Side-chain changes in a minibinder against a bacterial protein

A tyrosine, with its broad ring and polar hydroxyl, stands out among the strand residues of this site. The target is a bacterial gamma-butyrobetaine hydroxylase-like N-terminal domain-containing protein, possibly just one domain of it, and the binder is a helical miniprotein of 90 residues.

Target sequence: MISPERIQAIGEEIAIRWNDGTETYCSMEKLRKESPSAENKGETDLTGNRIGGSDQKEFPGVKVTGWEIIGGYAIQFVFSDGHNTGIFSYDLLQELSSD

Starting binder: MSREEIEKKLKEIEEEAVKAYKEGKPAVEVLDMAMDEALELAEEHPQYINVVGNALIELMNILGKSEEYMKELKRLHSRRRDEFLDKLAQ

Computed backbone of the complex, before any changes:
């Protein structure tokens, strides 16, 4: 099972060393833009319409100020703009870092 | 059971949970009910515990529309997960 051994904030990026020896890097702004939280992404009603969420697409200067591992499957990031409702699965973090 | 079959069952659990939430049930009750069903699947198929965990994380992202909601959901999830893991260790 893949899991983080080390998580670091380096400059404007989050660097994660995984237990399989690989490392991934993702910018703090990209993490914020791609937050999976309903507060950010909204949800879809039965007719396909988005309920809630945010239309904000740019987060210049945003930083990660903290994080918490959730259940051994995911990381919740706390952002300098106050956003903290997104829980990023390890699979999502790998996916976001492949760019 | 195949990974595809358990993922389908978890999606059904998630869809029922979201429906109940949209019908007015509190988010914490919805997650608790979803965990009853999802953790039963994980107990029956321990090789898929991480698949079940990821599905619950996805549901929490849907239900956690505010910091206050997410805090309550995290507390419930942590308690139910710890109880589940303790049960498996016995």
């Amino acid at each position: 099972m893949i899991s983080p051994e080390r998580i670091q904030a380096i400059g404007e990026e989050i660097a994660i060393r995984w237990n399989d020896g690989t490392e991934t890097y993702c910018s703090m702004e990209k993490l914020r833009k791609e937050s999976p939280s309903a507060e950010n992404k909204g949800e879809t009603d039965l007719t396909g319409n988005r309920i809630g969420g945010s239309d904000q697409k740019e987060f210049p200067g945003v930083k990660v100020t903290g994080w918490e591992i959730i259940g051994g499957y995911a990381i919740q990031f706390v952002f300098s703009d106050g956003h903290n409702t997104g829980i990023f699965s390890y699979d999502l973090l790998q996916e976001l870092s492949s760019d | 059971m195949s990974r595809e079959e358990i993922e389908k069952k978890l999606k059904e659990i998630e869809e029922e949970a979201v429906k109940a939430y949209k019908e007015g049930k509190p988010a914490v009750e919805v997650l608790d009910m979803a965990m009853d069903e999802a953790l039963e699947l994980a107990e029956e198929h321990p090789q898929y515990i991480n698949v079940v965990g990821n599905a619950l994380i996805e549901l929490m992202n849907i239900l956690g529309k505010s910091e206050e909601y997410m805090k309550e959901l995290k507390r419930l999830h942590s308690r139910r997960r710890d109880e589940f893991l303790d049960k498996l260790a016995q």

All structures and binding effects here come from computation, and none has been checked by experiment.

Initially, binder helices 3 and 4 lie against the target's Tyr73 and Ile87, with polar contacts nearby. Each mutant alters the current lead, meaning the best binder design so far.

Problem: What happens with histidine in place of Gly64, in the loop after binder helix 3?

Solution: Predicted affinity falls sharply. Gly64 only grazes the target's Ser37 and Thr85, and the mutant cannot be placed reliably. The loop may need glycine's small size or backbone freedom.

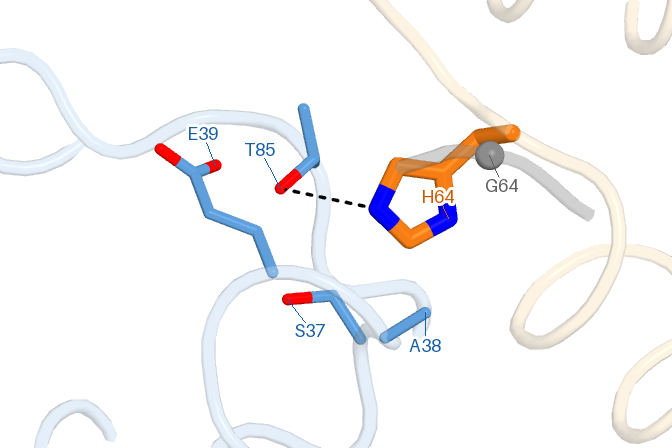
Histidine in place of Gly64 near target Ser37, Ala38, Glu39 and Thr85, with the old residue gray, the new orange and the target's blue. The close-ups each come from a single predicted structure, whose polar contacts are dashed; a bond that most other predictions lack is treated as absent in the text.

Problem: How does the binder fare with serine in place of Gly53 on helix 3 and tyrosine in place of Arg81 on helix 4?

Solution: It is predicted to bind far worse. Gly53 brushes target Tyr73, while Arg81 rests against target Gly71 and Tyr73 and hydrogen-bonds to the Gly71 backbone. The mutant's position is uncertain, and this pair alone cannot show which change is responsible.

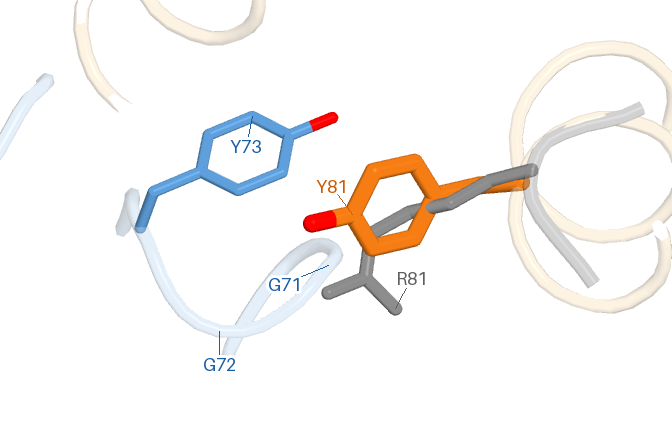
Tyrosine in place of Arg81, beside target Gly71, Gly72 and Tyr73.

Problem: What follows from isoleucine in place of Met60 on helix 3, with threonine in place of Arg81?

Solution: The pair is predicted to be strongly deleterious. Met60 lies against target Ile87, but the mutant gives no dependable complex for comparison. Both replacements are shorter and branch near the backbone, which could cost reach and helix stability.

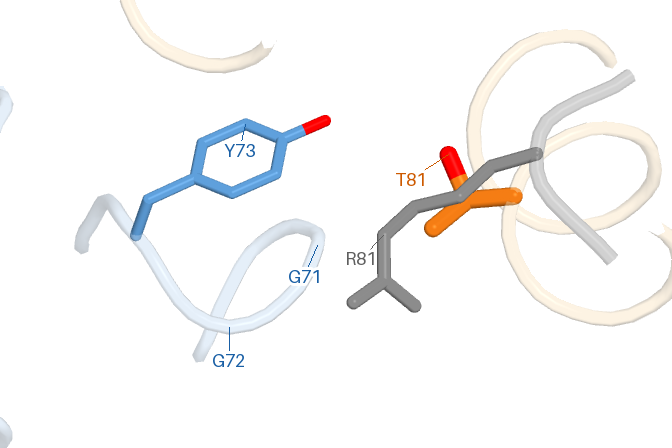
Threonine in place of Arg81, near target Gly71, Gly72 and Tyr73.

Problem: What about serine in place of Asn50 on helix 3, with methionine in place of Arg81?

Solution: Predicted affinity falls. Asn50 touches target Met1, which a shorter serine might miss, and methionine cannot donate arginine's hydrogen bond. Without a trustworthy arrangement for the mutant, both explanations are tentative.

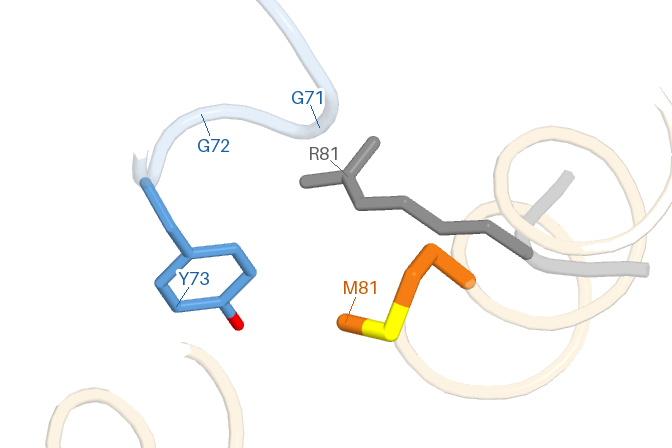
Methionine in place of Arg81, with target Gly71, Gly72 and Tyr73.

Problem: What does phenylalanine in place of His77 do on helix 4?

Solution: The mutant is predicted to bind worse. His77 sits against target Tyr73, whereas phenylalanine's contacts are unresolved. Both side chains are aromatic, so histidine's polarity or smaller ring may matter.

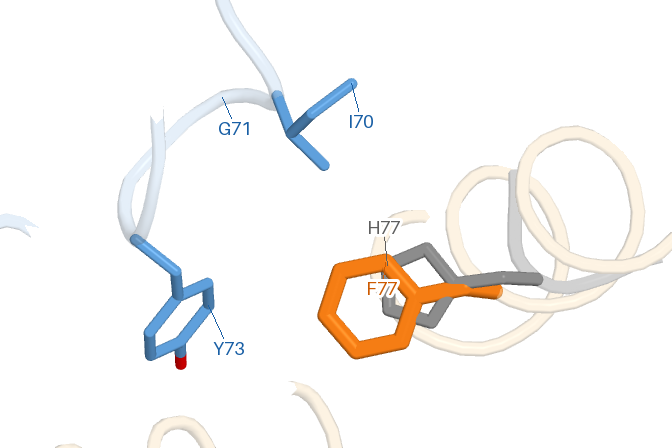
Phenylalanine in place of His77, near target Ile70, Gly71 and Tyr73.

Problem: How does glutamine in place of Asn61, on helix 3, affect binding?

Solution: Predicted affinity falls steeply. Asn61 nestles against target Pro36 and Ile87 and hydrogen-bonds to the Ile87 backbone, while its own backbone bonds to that of target Ala38. The mutant has no clear binding position. Glutamine's extra carbon probably carries the amide out of alignment.

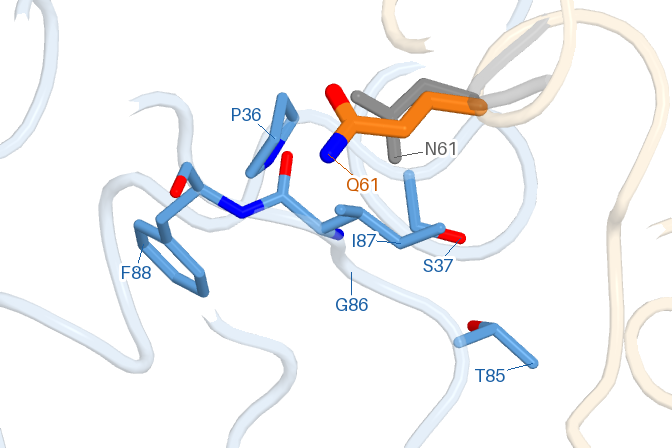
Glutamine in place of Asn61, overlaid on the earlier design's pose near target Pro36, Ser37 and Ile87.

Problem: What results from tyrosine in place of Asn61 plus threonine in place of Gly64?

Solution: This mutant is predicted to bind much worse, and its placement is unreliable. Tyrosine removes the amide suited to the target's Ile87 backbone, and threonine adds bulk to the loop. Either could be responsible.

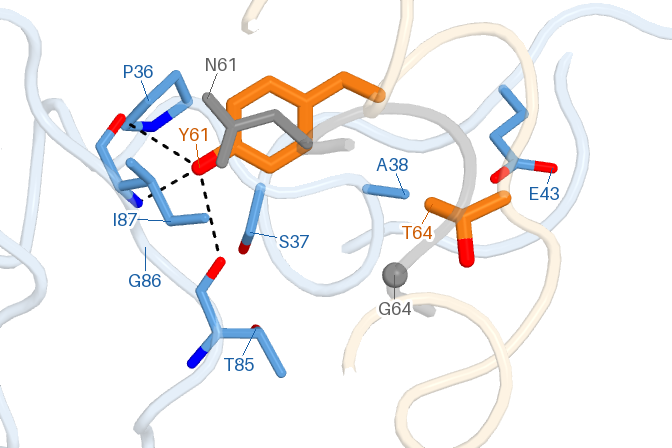
Tyrosine in place of Asn61 and threonine in place of Gly64, near target Pro36, Ser37, Thr85 and Ile87.

Problem: What does methionine in place of Arg81 do alone?

Solution: It is predicted to be deleterious. No convincing complex emerges, but a flexible nonpolar chain seems a poor exchange for arginine's packing and hydrogen bond at target Gly71. The earlier loss therefore need not involve binder Ser50.

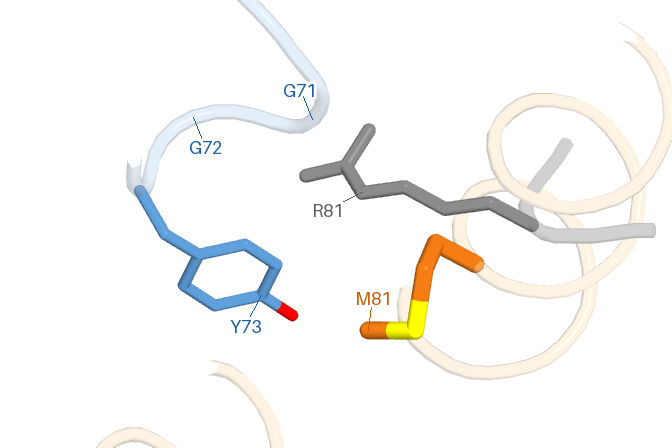
Methionine in place of Arg81, beside target Gly71, Gly72 and Tyr73.

Problem: What does tyrosine in place of Arg81 do alone?

Solution: Predicted affinity rises greatly, and this mutant replaces the starting design as the current lead. Tyr81 gives up the hydrogen bond but still lies against target Gly71 and Tyr73. Its rigid, flat ring plausibly covers this surface better than a flexible chain. The result also implicates binder Ser53 in the earlier pair's loss.

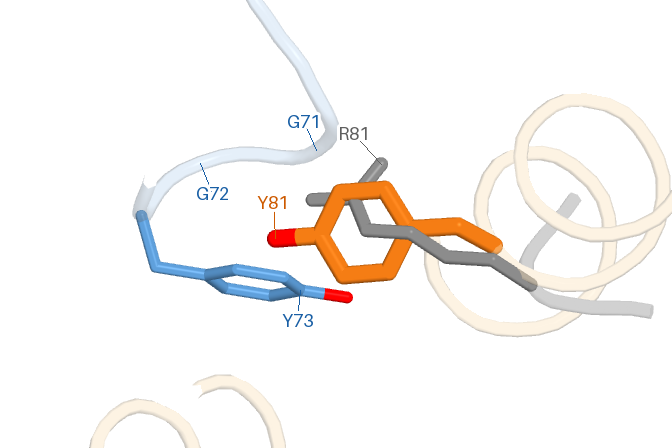
Tyrosine in place of Arg81, with target Gly71, Gly72 and Tyr73.

Problem: How do tyrosine in place of Gly53 and valine in place of Ile57, both on helix 3, fare?

Solution: They are predicted to be highly deleterious together. Tyr53 presses against target Met1 and Tyr73, while Val57 keeps isoleucine's contacts with target Tyr73 and Ile87 but loses Ile70 and Ala74. Binder Lys74 gains packing against target Glu68, yet binder Asn50 leaves Met1 and binder Glu67 loses its hydrogen bond to target Asn84. The added ring may shift the whole binder.

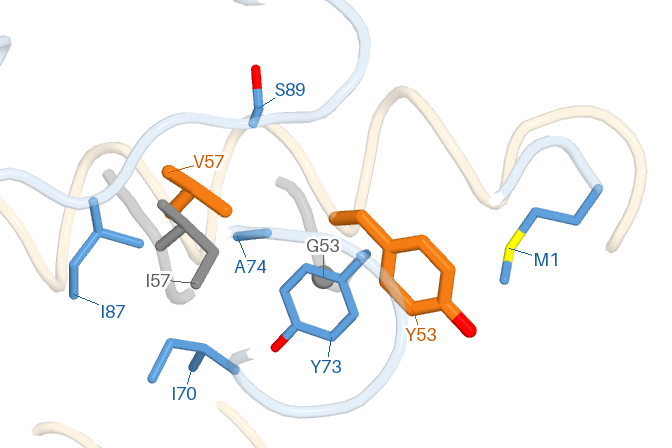
Valine in place of Ile57 and tyrosine in place of Gly53, near target Met1, Tyr73, Ala74 and Ile87.

Problem: What happens with aspartate in place of Ser66, in the loop before helix 4?

Solution: The change is predicted to be roughly neutral and is not kept. Ser66 skims target Thr85, and aspartate only skims Thr85 and Glu39, perhaps too loosely for its charge to matter.

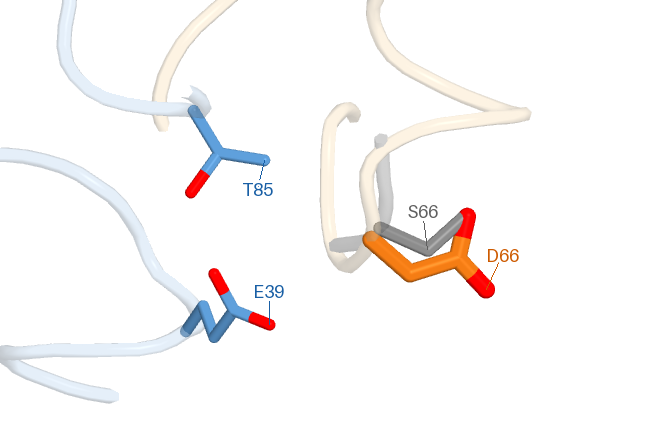
Aspartate in place of Ser66, near target Glu39 and Thr85.

Problem: How does the binder respond to phenylalanine in place of Ile57?

Solution: It is predicted to bind far worse. Ile57 fits among target Ile70, Tyr73, Ala74 and Ile87, whereas the mutant finds no well-defined fit. This hydrophobic patch probably lacks room for the ring.

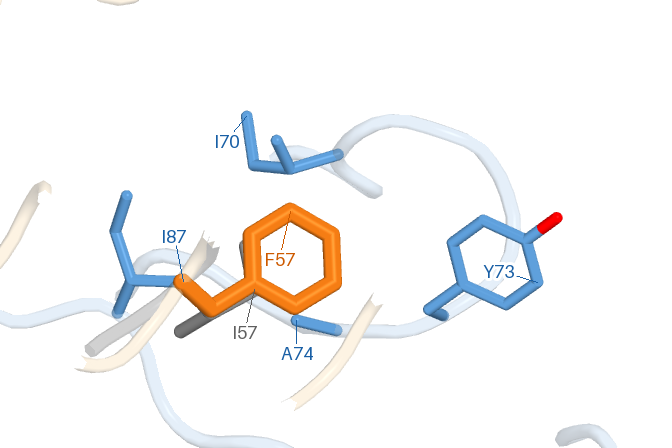
Phenylalanine in place of Ile57, among target Ile70, Tyr73, Ala74 and Ile87.

Problem: What about valine in place of Ile57, with asparagine in place of Ser66?

Solution: The pair is predicted to be beneficial, and both changes enter the current lead. Val57 loses target Ile70 but retains Tyr73, Ala74 and Ile87. Asn66 brushes target Glu39 as well as Thr85. These contacts do not explain the gain, and neither change can be credited alone. Valine's acceptability here does point to binder Tyr53 as the earlier liability.

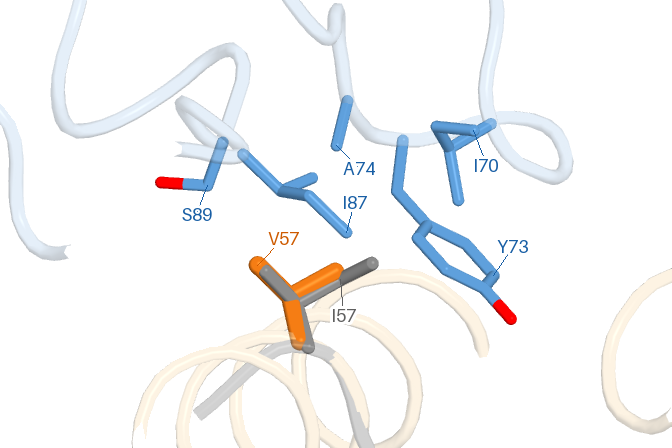
Valine in place of Ile57, among target Ile70, Tyr73, Ala74 and Ile87.

Problem: What follows from arginine in place of Lys74, on helix 4?

Solution: Predicted affinity falls. Like lysine, arginine forms a salt bridge with target Glu68, touches Ile70 and hydrogen-bonds to Gln76, but its packing against Gln76 is missing. The broader charged tip may fit less snugly.

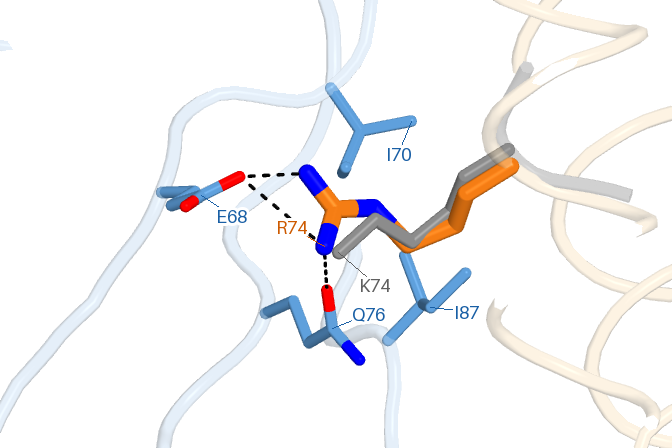
Arginine in place of Lys74, near target Glu68, Ile70 and Gln76.

Problem: What is the effect of lysine in place of Gly53?

Solution: The mutant is predicted to bind much worse. Where glycine hardly meets target Tyr73, lysine leans on it and hydrogen-bonds to the target's Gly72 backbone, but binder Asn50 loses target Met1. Together with the serine and tyrosine mutants, this suggests that a side chain here obstructs the helix's close approach.

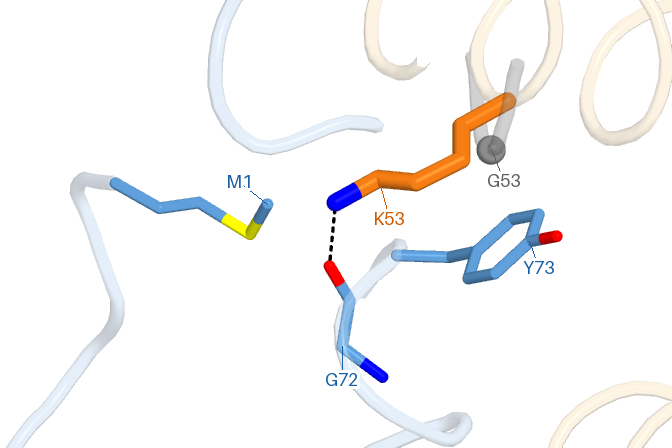
Lysine in place of Gly53, near target Met1, Gly72 and Tyr73.

Problem: How do glutamate in place of Arg75 and methionine in place of Tyr81, both on helix 4, fare?

Solution: Predicted affinity falls a long way. Neither residue at binder position 75 contacts the target consistently. Tyr81 covers target Gly71, Gly72 and Tyr73, while methionine merely grazes Tyr73. Losing the ring is the likelier cause, although the charge reversal could contribute.

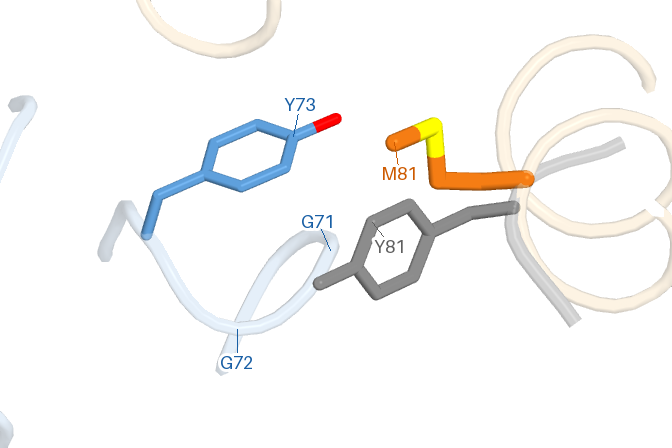
Methionine in place of Tyr81, beside target Gly71, Gly72 and Tyr73.

The best design carries Val57, Asn66 and Tyr81. It has a confidently modeled interface and is predicted to bind far better than the start.

Final binder: MSREEIEKKLKEIEEEAVKAYKEGKPAVEVLDMAMDEALELAEEHPQYINVVGNALVELMNILGKNEEYMKELKRLHSRRYDEFLDKLAQ

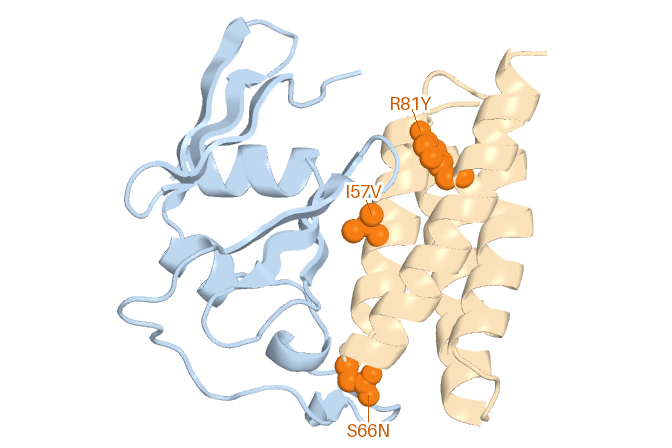
The final complex, with the target pale blue, the binder pale orange and side chains that differ from the start as orange spheres.

The predictions favor a binder that fits closely around the target's Tyr73 and Ile87. On the Tyr73 side, they favor tyrosine at binder position 81, glycine at 53 and histidine at 77, which hydrogen-bonds to Tyr73 in the final model. Toward Ile87, they favor a compact aliphatic residue at binder position 57 and asparagine at 61, with binder Met60 and Met70 adding nonpolar cover. Around this core, binder Lys74 pairs with target Glu68 and Gln76, binder Glu67 with target Asn84, and binder Asn54 with target Asp91. Binder position 66 accepts small polar residues.

The predictions disfavor adding side chains at binder positions 53 and 64, enlarging those at 57 and 61, or using arginine at 74, phenylalanine at 77 or methionine at 81.